Tuning a nanobody against a PepSY domain-containing protein

A methionine lies on a β-strand of the target, a PepSY domain-containing protein, offering a flexible, oily side chain among charged and nonpolar neighbors. A nanobody modeled against this surface was edited by a script, and each mutant was compared with the incumbent, the best design so far. Every structure and binding outcome described here came from computational prediction, and none was measured.

Target sequence: MKKRYLLIIPVTIALLYISKDRMSMKHPKKVLDQTKQAYKDVTGSAINYTPEKIHKFGSITHVYRGMINTKTSTYEFIADCYSGELIDVFEIQPL

Starting nanobody: EVQLVESGGGVVQPGGSLRLSCAASGFISDNASFYWYRQAAGIERELIASIFSPSFIQYVKSVKGRFTISRDNSENTMYLQMNSLRAEDTGLYYCATPGYSSRAGRLEKHWGQGTLVTVSS

Co-folded model of the target and the binder:
Amino acid sequence: MKKRYLLIIPVTIALLYISKDRMSMKHPKKVLDQTKQAYKDVTGSAINYTPEKIHKFGSITHVYRGMINTKTSTYEFIADCYSGELIDVFEIQPL
Amino acid sequence: EVQLVESGGGVVQPGGSLRLSCAASGFISDNASFYWYRQAAGIERELIASIFSPSFIQYVKSVKGRFTISRDNSENTMYLQMNSLRAEDTGLYYCATPGYSSRAGRLEKHWGQGTLVTVSS
Repeated sequence: MKKRYLLIIPVTIALLYISKDRMSMKHPKKVLDQTKQAYKDVTGSAINYTPEKIHKFGSITHVYRGMINTKTSTYEFIADCYSGELIDVFEIQPL
Repeated sequence: EVQLVESGGGVVQPGGSLRLSCAASGFISDNASFYWYRQAAGIERELIASIFSPSFIQYVKSVKGRFTISRDNSENTMYLQMNSLRAEDTGLYYCATPGYSSRAGRLEKHWGQGTLVTVSS
């Protein structure tokens, strides 16, 4: 009885914590909308809905990759899936 | 490390066609975007086409309607189909992709070595 409860309890608790952590990712559309607010005259945008893993400071984090077009340039960005904060922005094409 | 190898360049008459390939190796994301640049003699390297996704593709005016960029994720290969070639299309063609560098803490552009396209009569 104790052995069966111990096996059940750890697995159930781990599944609940994994599900809770996964539920904290922001939806890609929200991250894109947040990112667009930093730009004027946005003429187009896109975000990839599939998170990517990157290695940052010896740990793994998850990011969304996206693009913002403005009248003057095109930017590629990566943003943290959980906070929505920009990790980096790369200017591709100054107009 | 990401490595890019361009191929498919050659000599072609005006009005002809070429298909360039960019084979990518190393750790590269299925979500990575790709760019084609070209460099004519005495001119700075210029962006001519980009692909972020099948629905987000951009061209400069001088190639729009003549060139088509595409990507095959199953082969980690990007293509540039070049039609209706003109003398001014002559140059060295490079592919590039941005990759996240954990050492630099930012996106960095990785380049291939280039493939030469010569359009002459």

Residues are numbered sequentially along each chain, without an antibody numbering scheme. The binder met the target mainly through its three variable loops, CDR1, CDR2 and CDR3.

The first mutant carried A32S in CDR1, where alanine only grazed the target's Arg65. The modeled complex suggested that the edit left binding essentially unchanged. Serine made the same glancing contact, so its hydroxyl apparently added nothing useful, and the starting design remained the incumbent.

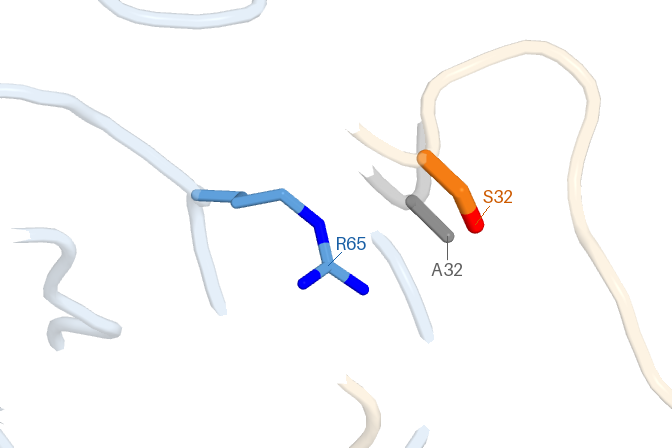
A32S is shown beside target Arg65, with the old side chain in gray, the new one in orange and the target in blue. These views use one predicted model apiece and draw its polar contacts as dashes; only those that persist from model to model count as bonds in the text.

Y35K replaced a CDR1 tyrosine that lay against the target's Met67 and Ile92 and hydrogen-bonded to its Glu76. With this edit, the binder was predicted to hold the target less firmly. Lysine formed a salt bridge with Glu76 and still reached Ile92, but gave up Met67. The charge pair probably could not repay the loss of a broad aromatic surface, and tyrosine stayed.

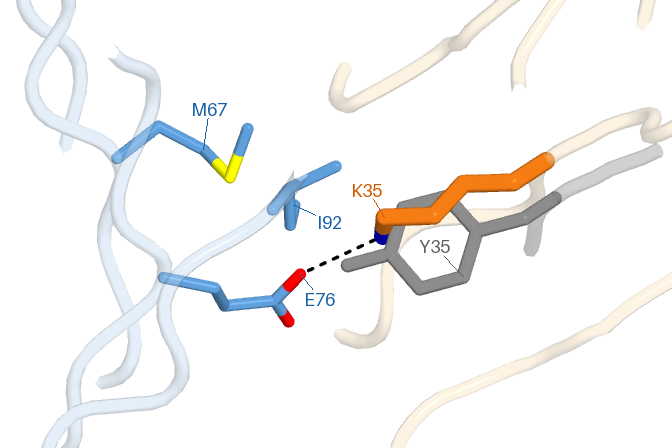
Y35K is shown with target Met67, Glu76 and Ile92.

The next mutant combined F52L in CDR2 with R106D in CDR3. The binder's Phe52 rested on target Ala46, Ile47, Arg65, Gly66 and Met67, while its Arg106 brushed target Asp88. This variant was predicted to bind far worse and was discarded. No reliable pose emerged, leaving no new contacts to inspect. Leucine may have covered the patch poorly, or aspartate may have been repelled by Asp88, but the effects could not be separated.

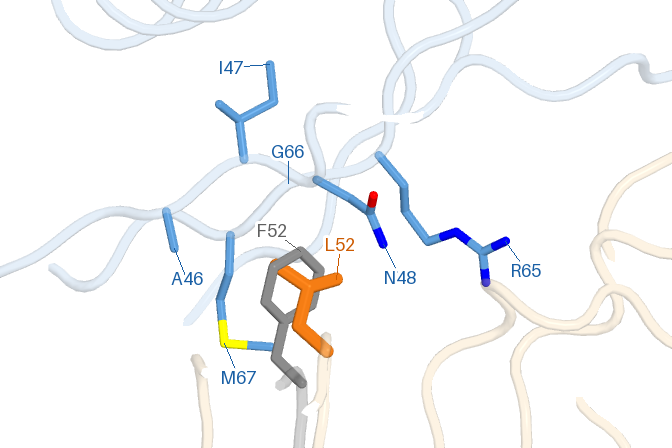
F52L is shown with target Ala46, Ile47, Asn48, Arg65, Gly66 and Met67.

A32S, beside target Arg65, was then paired with S102D, at a CDR3 serine that touched target His55. With both included, the binder was expected to track the incumbent closely. Ser32 again skimmed Arg65, while Asp102 kept the His55 contact and added a hydrogen bond to the backbone of target Phe57. Such a bond can merely replace one to water, which may explain the lack of gain. Neither edit was kept.

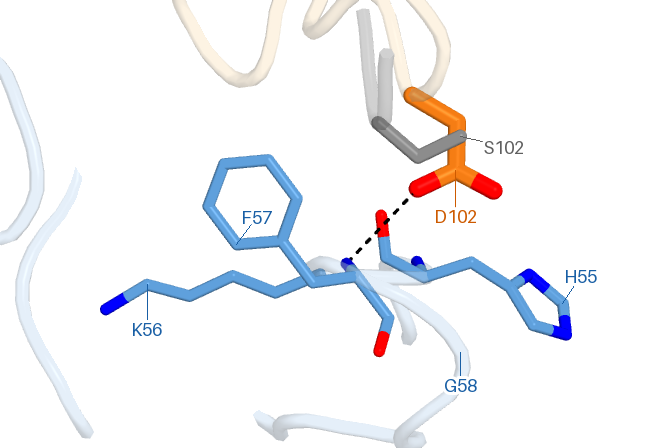
S102D is shown with target His55, Lys56, Phe57 and Gly58.

F52N and L107F changed the phenylalanine over target Gly66 and a CDR3 leucine that lay against target Ile78, Asp88 and Phe90, its backbone hydrogen-bonded to Asp88. The modeling suggested that the pair greatly loosened binding, and it was rejected. The binder could not be placed with confidence. A small polar amide seems a poor substitute for a phenyl ring, although crowding at position 107 could also have contributed.

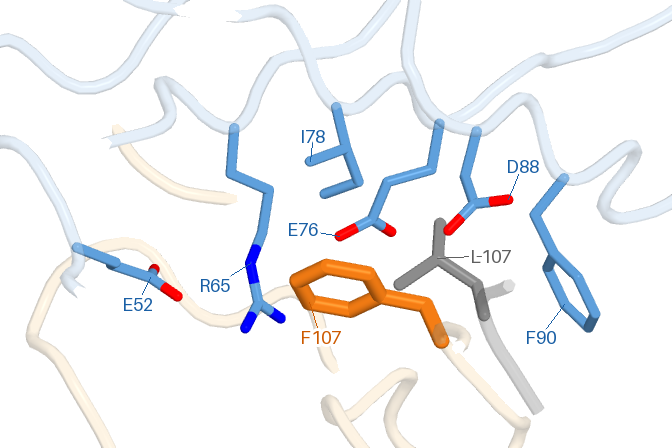
L107F is shown with target Glu52, Arg65, Glu76, Ile78, Asp88 and Phe90.

N31L altered a CDR1 asparagine that touched and hydrogen-bonded to target Asn48. With leucine, the binder was predicted to hold the target about as firmly. The new residue bonded to Asn48 through its backbone and also lay against target Thr50 and Glu52. Wider packing plausibly balanced the loss of the amide, and the incumbent stood.

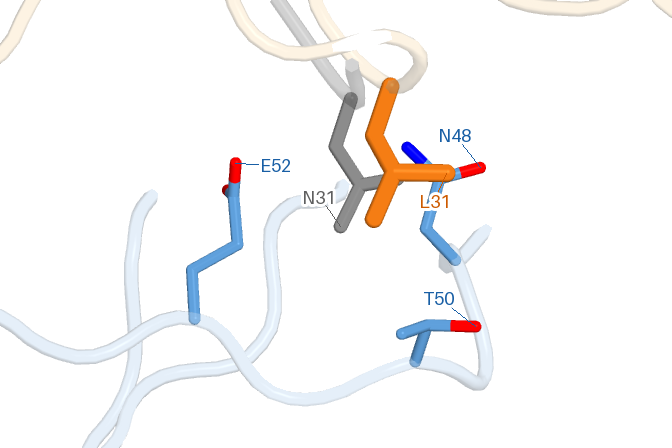
N31L is shown with target Asn48, Thr50 and Glu52.

K109L exchanged a CDR3 lysine that leaned on target Phe90. For this variant, the computed interface bound better, and the mutant became the incumbent. Leucine touched the same ring, while binder Ser29 lost its hydrogen bond to target Glu52. The likely advantage was a better chemical match, since leucine can cover an aromatic surface without drawing a charge away from water.

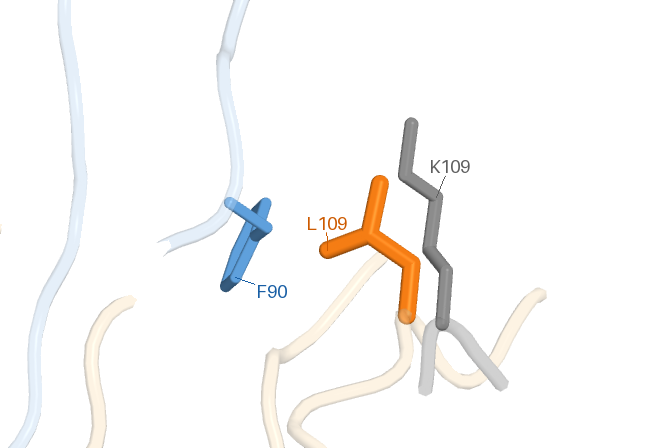
K109L is shown with target Phe90.

R106Y replaced the CDR3 arginine that only just reached target Asp88. As long as it was included, the binder was expected to underperform the incumbent, so arginine stayed. Tyrosine made equally little contact. Elsewhere, binder Asn31 and Ser33 lost hydrogen bonds to target Arg65, though binder Ser29 regained its bond. Arginine may have supplied a longer-range attraction to Asp88, but the local contacts did not explain the result.

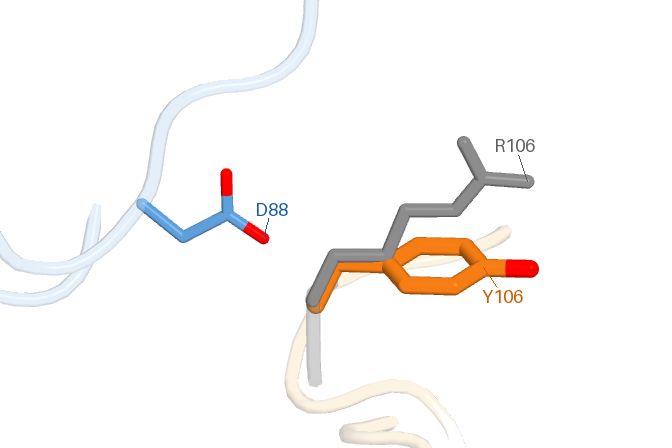
R106Y is shown with target Asp88.

F52Y and F56W changed both CDR2 phenylalanines, the first seated around target Gly66 and the second on target Ser45, Ala46 and Met67. The modeled complex suggested no appreciable change in binding, and neither edit was kept. Tyr52 lost contact with target Ile47 but hydrogen-bonded to the target backbone at Asn48 and Arg65, while Trp56 extended to target Gly44 and Asn69. Larger aromatics seemed acceptable here, probably because they preserved flat packing against the strands.

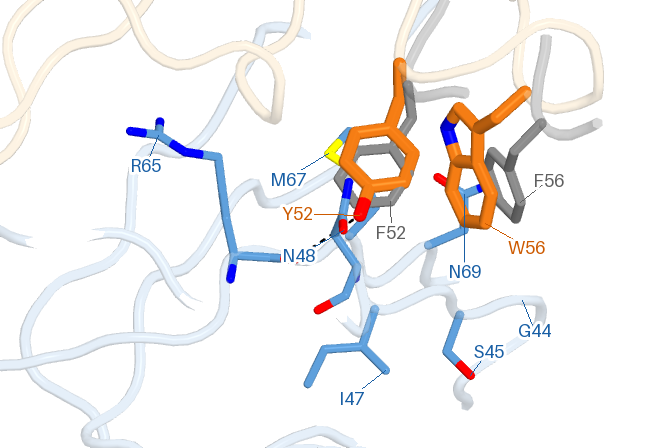
F52Y and F56W are shown with target Gly44, Ser45, Ile47, Asn48, Arg65, Met67 and Asn69.

S102F and L109M altered the CDR3 residues touching target His55 and Phe90, respectively. With these edits, the binder was predicted to hold on about as firmly as before. Both contacts survived, and methionine also reached target Ile92. This was consistent with position 109 favoring nonpolar character more than one exact shape. The incumbent was unchanged.

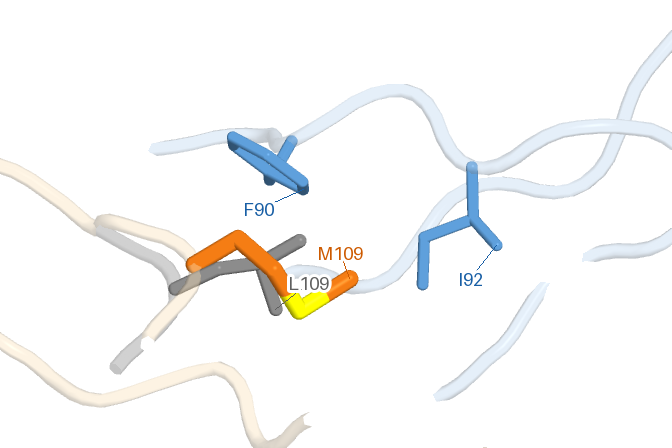
L109M is shown with target Phe90 and Ile92.

Y35W was combined with S50I in CDR2. The tyrosine had contacted target Met67, Glu76 and Ile92, whereas the serine scarcely reached target Leu95. This variant was predicted to bind better, and both edits were carried forward. Tryptophan gave up Met67 and the Glu76 hydrogen bond to lie on target Phe90 and Ile92, and isoleucine settled against Ile92 and Leu95. Together they probably covered this hydrophobic stretch more fully, though neither could be credited alone.

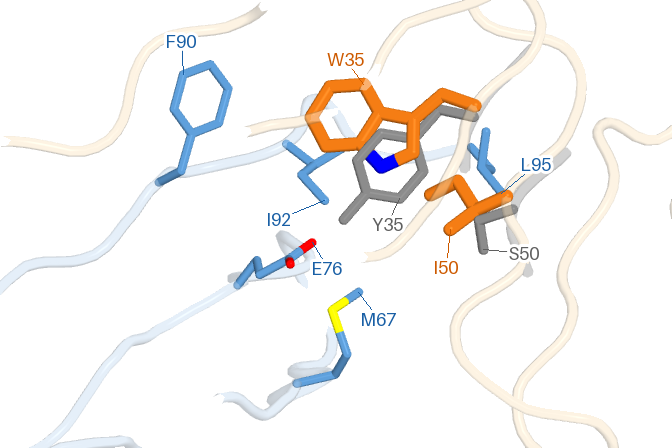
Y35W and S50I are shown with target Met67, Glu76, Phe90, Ile92 and Leu95.

F56N and Q58K both fell in CDR2. The phenylalanine had covered target Ser45, Ala46, Met67 and Asn69, and the glutamine had hydrogen-bonded to Asn69 and touched target Leu95. With both included, the binder was expected to fall far short of the incumbent. Asn56 retained only Met67, Lys58 retained only Leu95, and binder Phe52 lost target Ile47. Reduced aromatic packing and the missing hydrogen bond may both have mattered, and the pair was dropped.

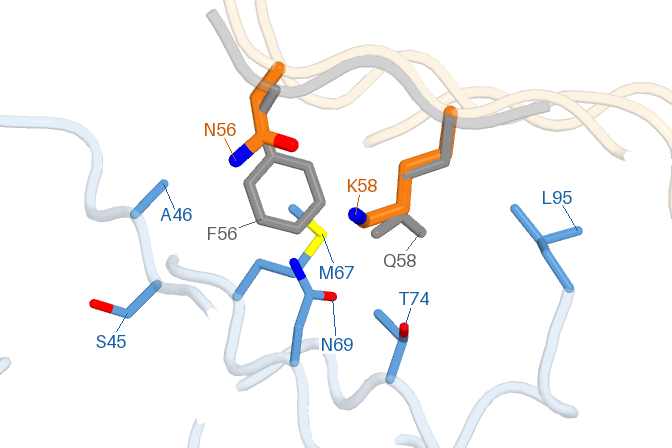
F56N and Q58K are shown with target Ser45, Ala46, Met67, Asn69, Thr74 and Leu95.

S33G and S102R replaced two serines. The first, in CDR1, bonded to target Glu76 through both side chain and backbone, and the second touched target His55 and bonded to its backbone. The modeled complex suggested much looser binding, so both serines stayed. Gly33 kept only its backbone bond, and Arg102 touched His55 without bonding to it. Since other mutants had tolerated varied residues at 102, suspicion fell on glycine's missing hydroxyl and greater flexibility, although an arginine near target Lys56 could also have been unfavorable.

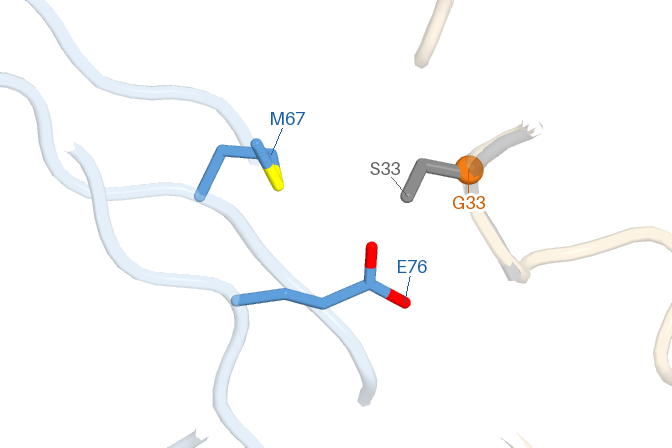
S33G is shown with target Met67 and Glu76.

F52V, made alone, replaced the CDR2 ring that spanned target Ala46, Ile47 and Arg65 through Met67. With valine, the binder was predicted to hold the target less firmly, and the edit was rejected. Valine only grazed target Met67 and Ile92, the pose shifted, and binder Asn31 and Ala32 came away from Arg65. Because Gly66 has no side chain, it probably leaves a shallow hollow that a large ring can fill and valine cannot.

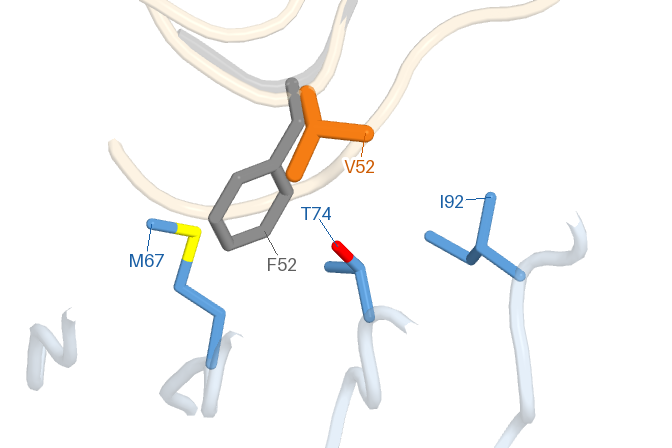
F52V is shown with target Met67, Thr74 and Ile92, with the old binder laid onto the new pose.

N31S accompanied F52H. The asparagine had touched target Asn48 and Arg65 and hydrogen-bonded to Asn48 and the backbone of target Thr50, while the phenylalanine occupied its usual patch. For this variant, the computed interface bound far worse, and the incumbent stood. Ser31 still touched Asn48 but bonded instead to target Glu52, and His52 retained only target Met67. The smaller, more polar ring was a plausible cause, though the serine's share was unknown.

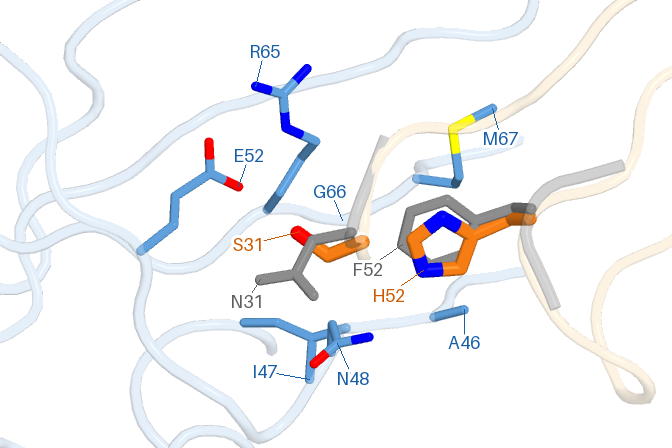
F52H and N31S are shown with target Ala46, Ile47, Asn48, Glu52, Arg65, Gly66 and Met67.

N31D and S33T changed that same CDR1 asparagine and the serine bonded to target Glu76. Carrying both, the binder was expected to underperform the incumbent by a wide margin. Asp31 kept target Asn48 but lost Thr50 and Arg65, and Thr33 kept the side-chain bond to Glu76 but lost the backbone one. Binder Ser29 also lost its bond to target Glu52. A negative charge near Glu52, an added methyl group, or both may have disturbed a closely fitted loop. Neither edit was kept.

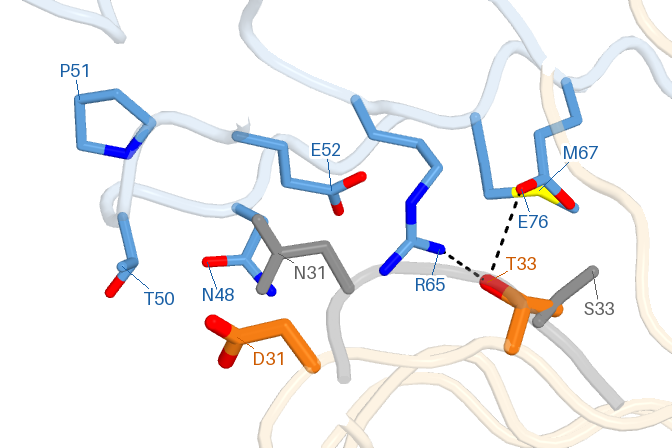
N31D and S33T are shown with target Asn48, Thr50, Pro51, Glu52, Arg65, Met67 and Glu76.

P98I and G99V altered neighbors in CDR3. The proline lay against target Glu76 with its backbone bonded to target Arg65, and the glycine had no lasting target contact. The modeled complex suggested that the pair tightened binding, and the mutant became the incumbent. Ile98 preserved proline's contacts and added target Phe90, while binder Leu107 gained target Val89. Val99 still had no steady partner. Extra hydrophobic packing was a likely reason, although valine might also have helped by stiffening the loop.

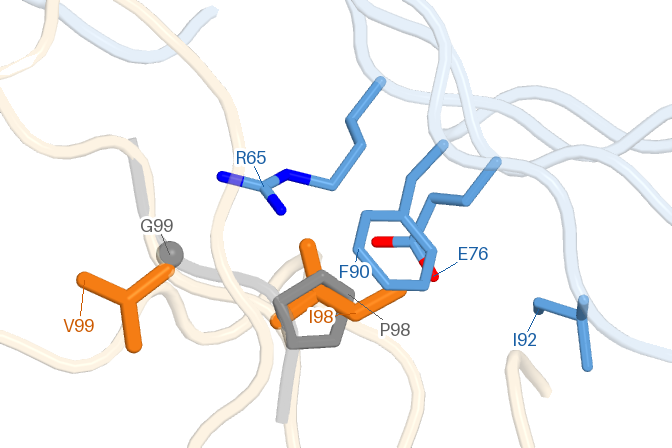
P98I and G99V are shown with target Arg65, Glu76, Phe90 and Ile92.

W35Y and S102Y replaced the tryptophan on target Phe90 and Ile92 and the serine bonded to target His55. With these edits, the binder was predicted to hold the target about as firmly, and they were not adopted. Tyr35 traded Phe90 for a hydrogen bond to target Glu76, while Tyr102 lost the serine's bond but lay against His55 and target Lys56. Either aromatic thus seemed serviceable at 35, unless the two edits offset each other.

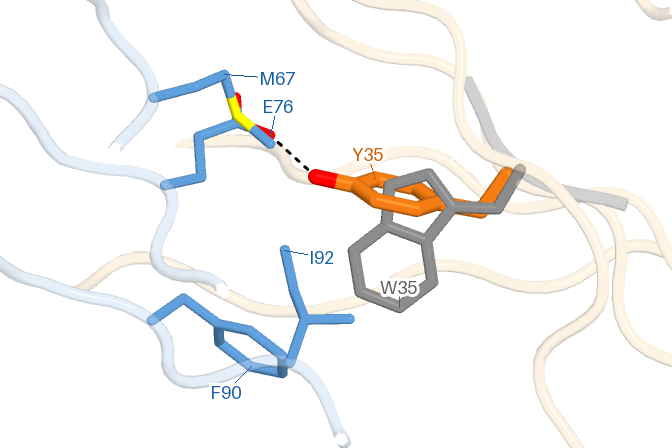
W35Y is shown with target Met67, Glu76, Phe90 and Ile92.

The best design overall carried Y35W, S50I, P98I, G99V and K109L. It was predicted to bind far better than the starting nanobody, and its interface was modeled with confidence.

Final nanobody: EVQLVESGGGVVQPGGSLRLSCAASGFISDNASFWWYRQAAGIERELIAIIFSPSFIQYVKSVKGRFTISRDNSENTMYLQMNSLRAEDTGLYYCATIVYSSRAGRLELHWGQGTLVTVSS

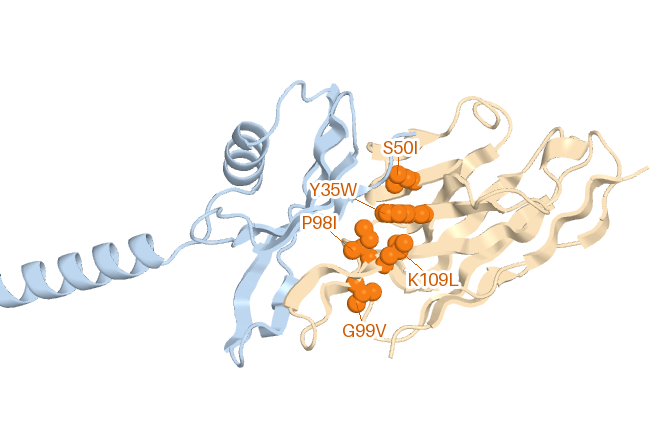
The final complex is shown with the target in pale blue, the binder in pale orange and the side chains that differ from the start as orange spheres.

Against this target, the predictions favored a binder that covered two nonpolar patches. Around target Ala46, Gly66 and Met67, they favored large aromatic rings at binder positions 52 and 56, either two phenylalanines or tyrosine paired with tryptophan. Across target Ile78, Phe90, Ile92 and Leu95, they favored an aromatic at binder position 35 and aliphatic side chains at 50, 98, 107 and 109, although only the gain at 109 was isolated by a single edit.

The favored designs also preserved polar contacts, with binder Ser33 bonded to target Glu76, binder Asn31 to target Asn48, and binder Gln58 to target Asn69. Binder position 102 accepted several side chains without evident benefit. The predictions argued against lysine at 35, valine at 52 and tyrosine at 106, and, on the less direct evidence of paired edits, against other smaller replacements for the rings at 52 and 56 or any disturbance of Ser33. A new hydrogen bond or salt bridge was not enough to ensure better predicted binding, whereas every accepted mutant placed more nonpolar surface against the target stretch from Phe90 to Leu95.